The target is a DNA-binding LytR/AlgR family response regulator from Arcicella.

Target sequence: MIPQHIFQIQFKLGKRATFFANEIIFFEGEINYTRIHFAMGKTRLISKTLSNVEERVNTDCFLRINRKYLVNQKFISKVGRKSIVLLDGRILPISRRKRFVVS

Starting minibinder sequence: SKLAELRRLDREMREAPDYETFKRAYEDFSDVFYEALEELQRAGAPPSEINAVLRYANVATERFIELLRERLAQ

Here is the predicted structure of the unmutated complex.
């Protein structure tokens, strides 16, 4: 029986990392890689596309705000028309395409 | 044991006097949490024990989010 995990991402070949959703502020896509931005400030690069990561997170708490960012909603302080503000003060843009689709 | 380490780190986070002290304990907690979870799974621990470990992580992260909100409000 598989124990209750928040979600798992294959970090390296043959190795999986278990994450609880709220340890992650956001994922940042970099073509064929994704950078994980942890709540504690560290980052980690994984060899998965952002779309692949989006499919593997088993929570409803991550919001795709453009092709580059998948953001944990609990860390969003404010949602503007062209950007969001995170709880750590960071500002991430919302793409023009995503604004048309979302609104 | 890893469970004892988790309890100690949880206490350190509860008693942390500032954000930076909390953040360091939280980083250590995250590493130990992963190892503790794998040990319980390997030992065939019942779901109640697995869920207890998961609840530690959720409580710690909710507290961290609260601290971030307080810092932003200043």
């Amino acid at each position: 029986m598989i124990p209750q995990h928040i979600f798992q991402i294959q970090f390296k070949l043959g190795k999986r990392a278990t994450f609880f959703a709220n340890e992650i502020i956001f994922f940042e896509g970099e073509i064929n890689y994704t950078r994980i931005h942890f709540a504690m400030g560290k980052t980690r690069l994984i060899s998965k596309t952002l779309s692949n990561v989006e499919e593997r997170v088993n929570t409803d708490c991550f919001l795709r705000i453009n092709r580059k960012y998948l953001v944990n909603q609990k860390f969003i302080s404010k949602v503007g028309r062209k950007s969001i503000v995170l709880l750590d003060g960071r500002i991430l843009p919302i793409s023009r395409r995503k604004r048309f689709v979302v609104s | 044991s890893k469970l004892a380490e988790l309890r100690r780190l949880d206490r350190e986070m509860r008693e942390a006097p500032d954000y930076e002290t909390f953040k360091r304990a939280y980083e250590d907690f995250s590493d130990v949490f992963y190892e503790a979870l794998e040990e319980l799974q390997r030992a065939g621990a019942p779901p109640s024990e697995i869920n207890a470990v998961l609840r530690y992580a959720n409580v710690a992260t909710e507290r961290f989010i609260e601290l971030l909100r307080e810092r932003l409000a200043q």

All structures and binding effects here are model predictions, and experimental measurements might differ from them.

## Trial 1: K23E and E27I

With K23E and E27I, the binder is predicted to bind about as well as before. Both positions lie on its helix 2 and rest against target M40 before and after, which suggests that this contact tolerates quite different side chains. The starting design remains the baseline.

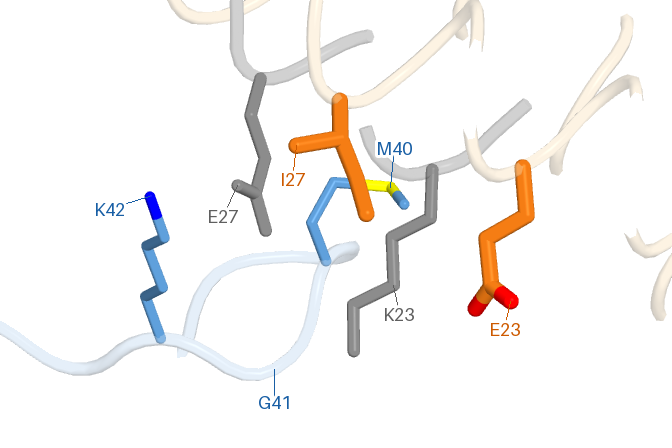
K23E and E27I beside target M40, G41 and K42, with old side chains gray, new ones orange and target residues blue. Throughout, dashed lines are the polar contacts of just the one model drawn; the text follows the consensus of the predictions, so the two can differ.

## Trial 2: S30F

S30F makes the binder stick far more tightly in the prediction. On helix 2, serine only grazes target E23, whereas phenylalanine lies against both E23 and F20, probably filling space beside the target's aromatic ring. Binder L54 also gains target F20 and binder F64 gains target F75, although binder E62 loses its hydrogen bond to target N22. S30F enters the baseline.

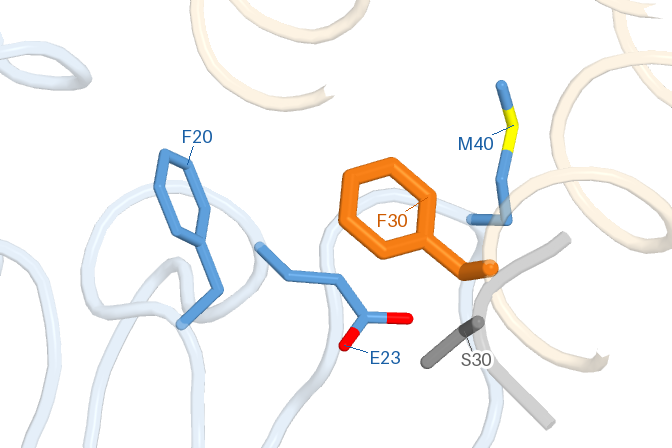
S30F with target F20, E23 and M40.

## Trial 3: Y26F and L54E

Together, Y26F and L54E are a predicted affinity-enhancing change. Without its hydroxyl, the ring at 26 on helix 2 shifts from target M40 to A39. On helix 3, glutamate keeps leucine's contact with target F20 and adds I6. Either substitution could be responsible, and both are carried forward.

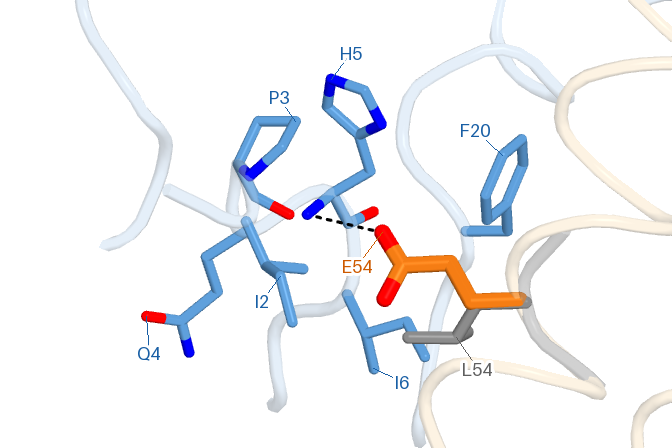
L54E near target P3, H5, I6 and F20.

## Trial 4: K23R and L68F

The K23R and L68F variant falls far short of the baseline in computed binding. Arginine leans on target M40, which lysine only brushed, while binder F26 loses target A39. On helix 3, position 68 keeps target L87 but trades F75 for D88, so a rigid ring may fit this nonpolar patch less well than leucine. Neither substitution is kept.

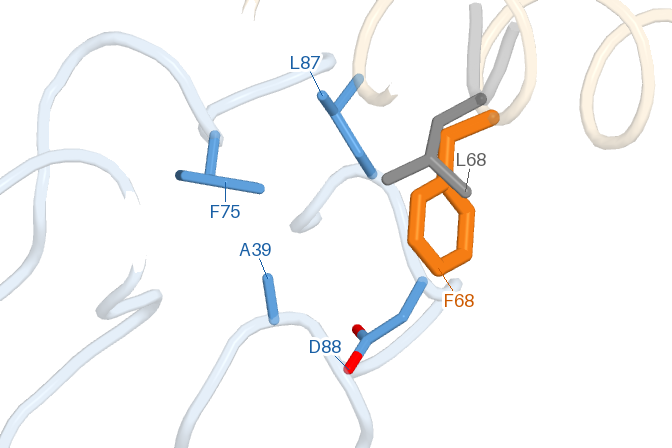
L68F among target A39, F75, L87 and D88.

## Trial 5: F30W

After F30W, the predicted affinity is lower. Tryptophan retains target F20 and E23 and extends to M40, but binder T61 loses its contact with target F20. The larger ring may disturb neighbouring packing, and the baseline keeps F30.

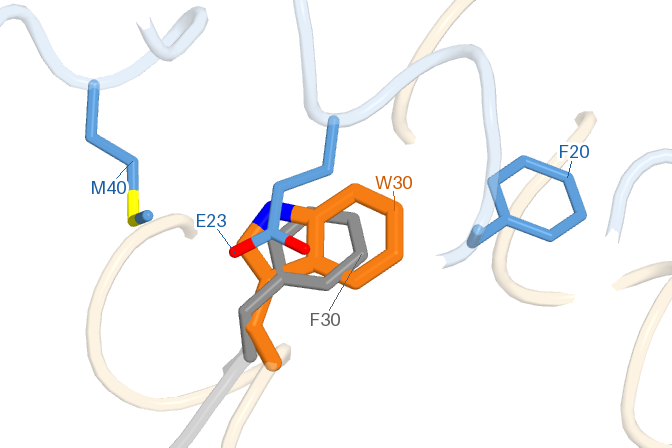
F30W with target F20, E23 and M40.

## Trial 6: K23R and A60V

K23R and A60V make the binder bind far worse in the model. Arginine contacts target M40 and hydrogen-bonds to its backbone, while position 60 on helix 3 has no stable target contact in either form. Binder F26 loses target A39, and binder I65 exchanges target L87 for N22. The branched valine may perturb the helix or its packing, though the contacts do not establish this. Both are dropped.

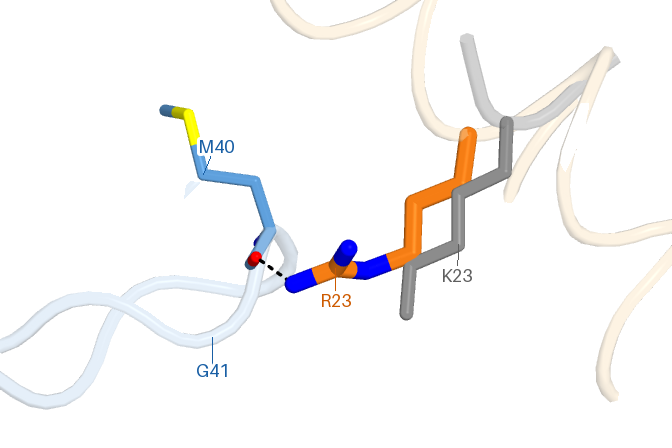
K23R beside target M40 and G41.

## Trial 7: K23R

With K23R alone, the binder ends up with about the same predicted binding. Arginine again settles against target M40, and binder F26 again loses target A39. This points to L68F and A60V, alone or in combination with arginine, as the likely causes of the losses in trials 4 and 6. The baseline is unchanged.

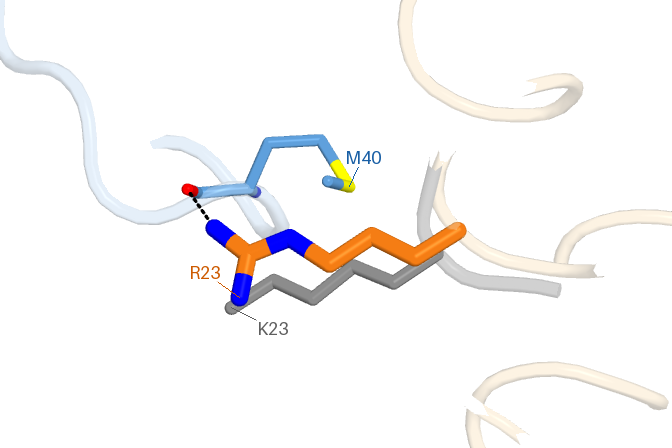
K23R beside target M40.

## Trial 8: E12A and K23R

E12A with K23R is expected to leave the binder sticking much as before. Position 12 on helix 1 makes no lasting target contact as either residue, and arginine repeats its contact with target M40. Binder E54 picks up target P3 without evident benefit. Neither substitution is retained.

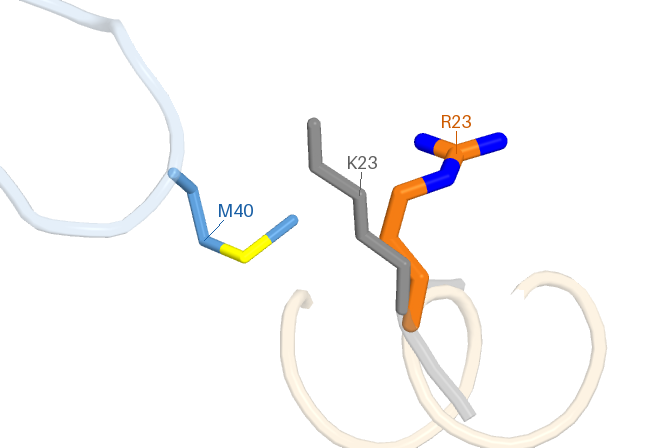
K23R next to target M40.

## Trial 9: F30K and Q41S

The pair F30K and Q41S, both on helix 2, is computed to be strongly affinity-reducing. The binder cannot be placed reliably on the target, so its new contacts are unknown. Binder Q41 had no stable contact, making a charged side chain in place of the ring against target F20 and E23 the likelier cause. The baseline stands.

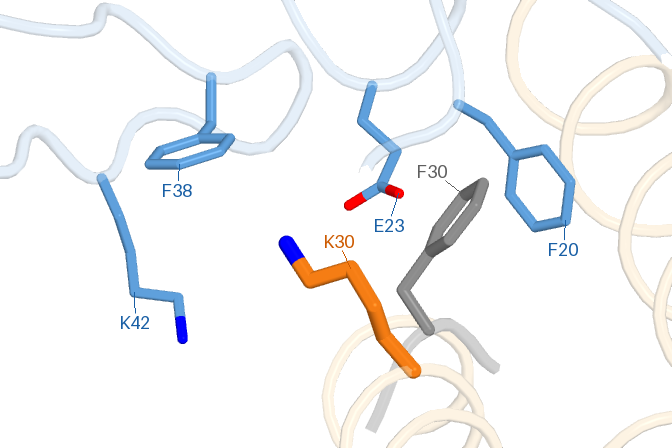
F30K with target F20, E23, F38 and K42.

## Trial 10: Q41L and R69K

The Q41L and R69K variant outperforms the baseline in modelled binding. Leucine only skims target Q8 and T18, and lysine on helix 3 keeps arginine's contact with target L87. The gain may be indirect, through the seating of helix 2: binder Y34 now meets target F20, binder L37 meets target T18, and binder E38 hydrogen-bonds to that threonine. Both substitutions are carried forward, their separate effects unresolved.

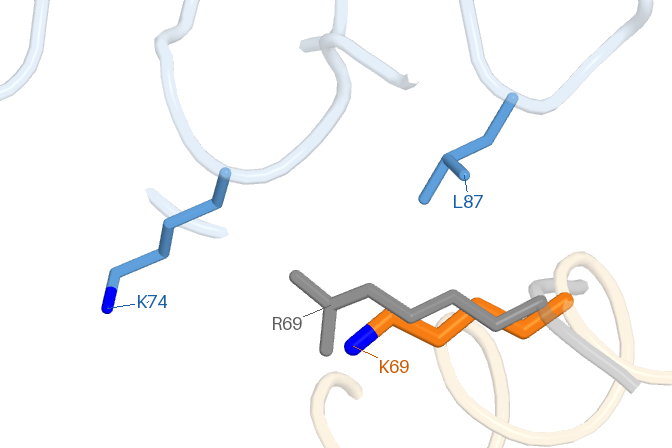
R69K near target K74 and L87.

## Trial 11: F64N

After F64N, the computed affinity is far lower. Phenylalanine on helix 3 spans target A39, M40 and F75, whereas the small, polar asparagine holds none of them. The binder shifts, and its Y34 loses target F19 and a hydrogen bond to the F20 backbone. The ring probably anchors the binder on this nonpolar patch, and it stays in the baseline.

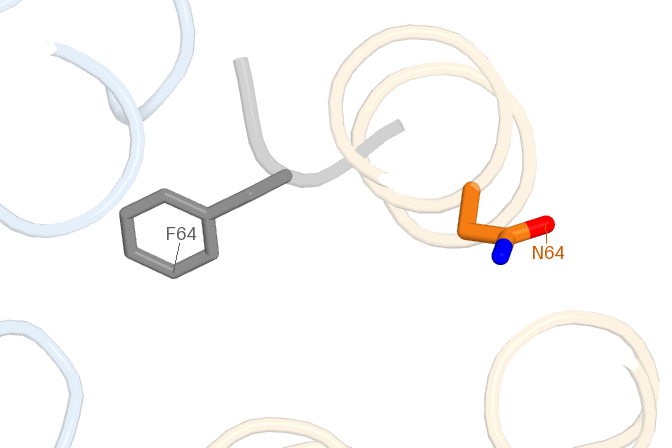
F64N with the old binder laid onto the new pose and no target residue close enough to draw.

## Trial 12: A57S

A57S makes the binder bind far worse in the prediction. Both side chains sit against target F20 from helix 3, and the small rearrangements around target M40 do not explain so large a loss. A hydroxyl may be costly to bury against the aromatic ring. Alanine is retained.

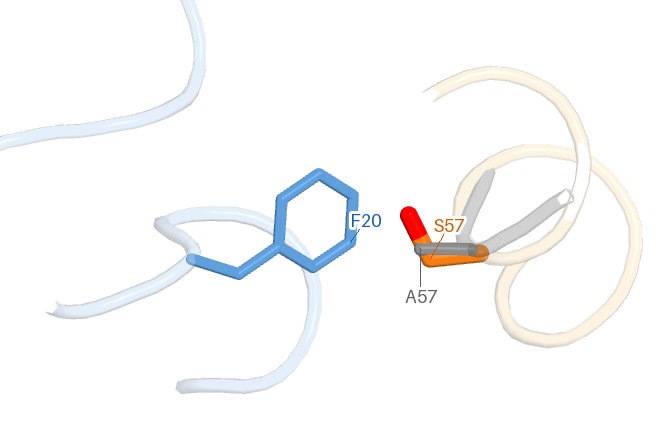
A57S against target F20.

## Trial 13: F30Y and N58Y

With F30Y and N58Y, the binder ends up with much weaker predicted binding. Position 30 keeps target E23 but leaves F20 for M40. On helix 3, Y58 retains target F20 and N22 and spreads onto P3 and I6, while binder E54 loses a hydrogen bond to target H5. Either tyrosine may disrupt the fit around target F20, and neither is kept.

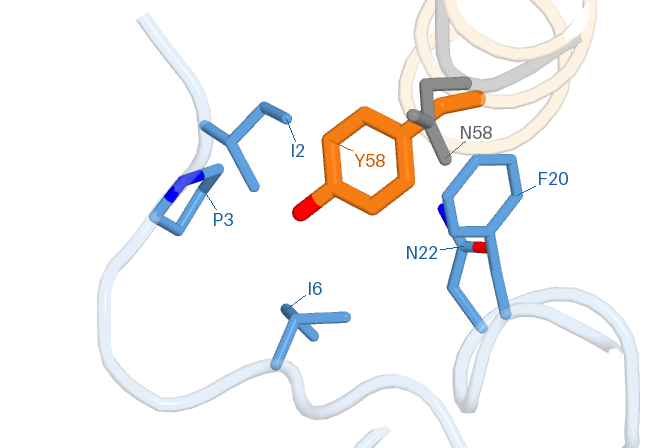
N58Y near target P3, I6, F20 and N22, with the old binder laid onto the new pose.

## Trial 14: E54V and N58L

E54V and N58L leave the modelled binder sticking about as tightly as before. Hydrogen bonds to target H5 and N22 disappear, as valine rests on target I6 and leucine on H5 and F20. Nonpolar packing may offset the lost polar contacts. The baseline does not change.

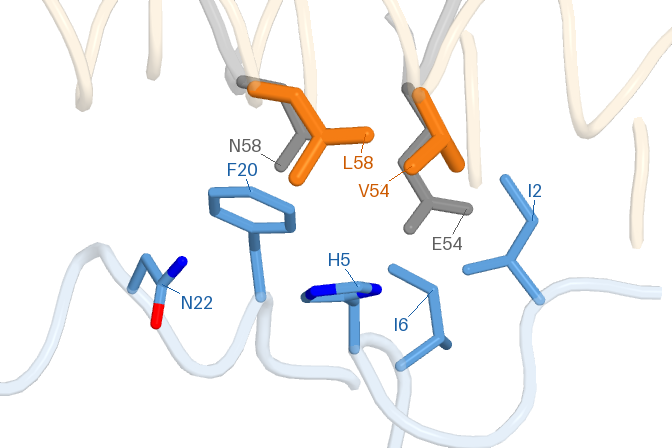
E54V and N58L with target H5, I6, F20 and N22.

## Trial 15: F30S and F64L

F30S with F64L is a predicted affinity-reducing change. Serine hydrogen-bonds to target E23 but gives up F20, and leucine holds target A39 and M40 without reaching F75. Both smaller side chains plausibly bury less nonpolar surface, although their effects are not separated here. Both phenylalanines remain.

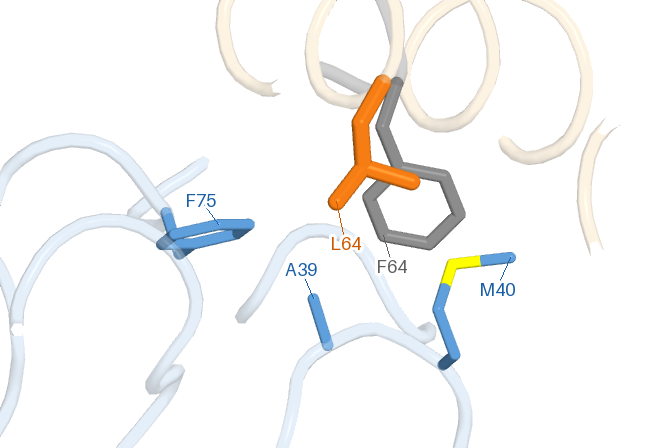
F64L with target A39, M40 and F75.

## Trial 16: L37S and E54A

The L37S and E54A variant greatly underperforms the baseline in predicted binding. On helix 2, serine loses leucine's packing against target I6 and T18. Alanine touches target P3 but forfeits F20 and the hydrogen bond to H5. Either shortening could loosen this end of the interface, and neither is adopted.

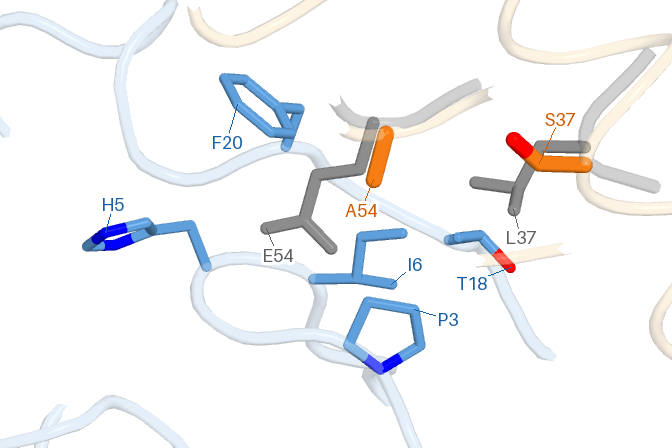
L37S and E54A with target P3, H5, I6, T18 and F20.

## Final design

The best design is that of trial 10, carrying Y26F, S30F, Q41L, L54E and R69K. It is predicted to bind far better than the start, with a confidently modelled interface.

Final sequence: SKLAELRRLDREMREAPDYETFKRAFEDFFDVFYEALEELLRAGAPPSEINAVERYANVATERFIELLKERLAQ

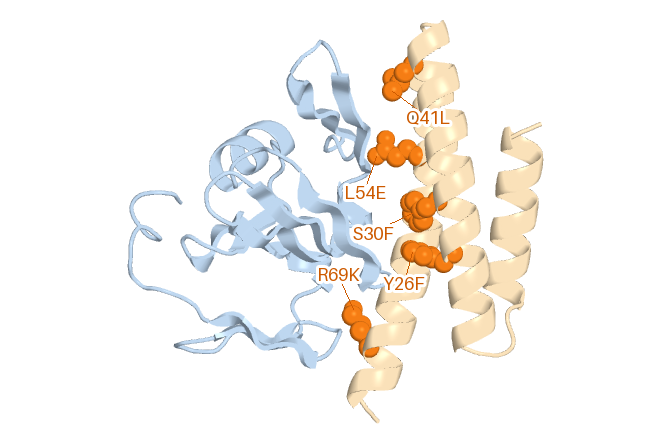
The final complex, with the target pale blue, the binder pale orange and side chains that differ from the start as orange spheres.

## What the predictions favor

The predictions favor close nonpolar packing around target F20, which binder F30, F33, Y34, A57 and T61 help to surround. Phenylalanine is the best residue tried at 30, ahead of both serine and tryptophan, and alanine is much preferred to serine at 57. A second patch, target A39, M40, F75 and L87, is covered by binder residues including F26, F64, I65, L68 and L72. It favors a large hydrophobic side chain at 64 and probably leucine at 68.

Nearby, binder L37 covers target I6 and T18, binder Y34 hydrogen-bonds to target E23 and the F20 backbone, and binder E38 pairs with target R16 and T18. Binder positions 54 and 58 accept either the hydrogen-bonding or the aliphatic pair tried, and 23 and 27 appear tolerant.

The predictions argue against polar replacements at binder positions 57 and 64 and extra bulk at 30. On evidence from paired substitutions, they also disfavor valine at 60, phenylalanine at 68, and shortening 37 and 54 together.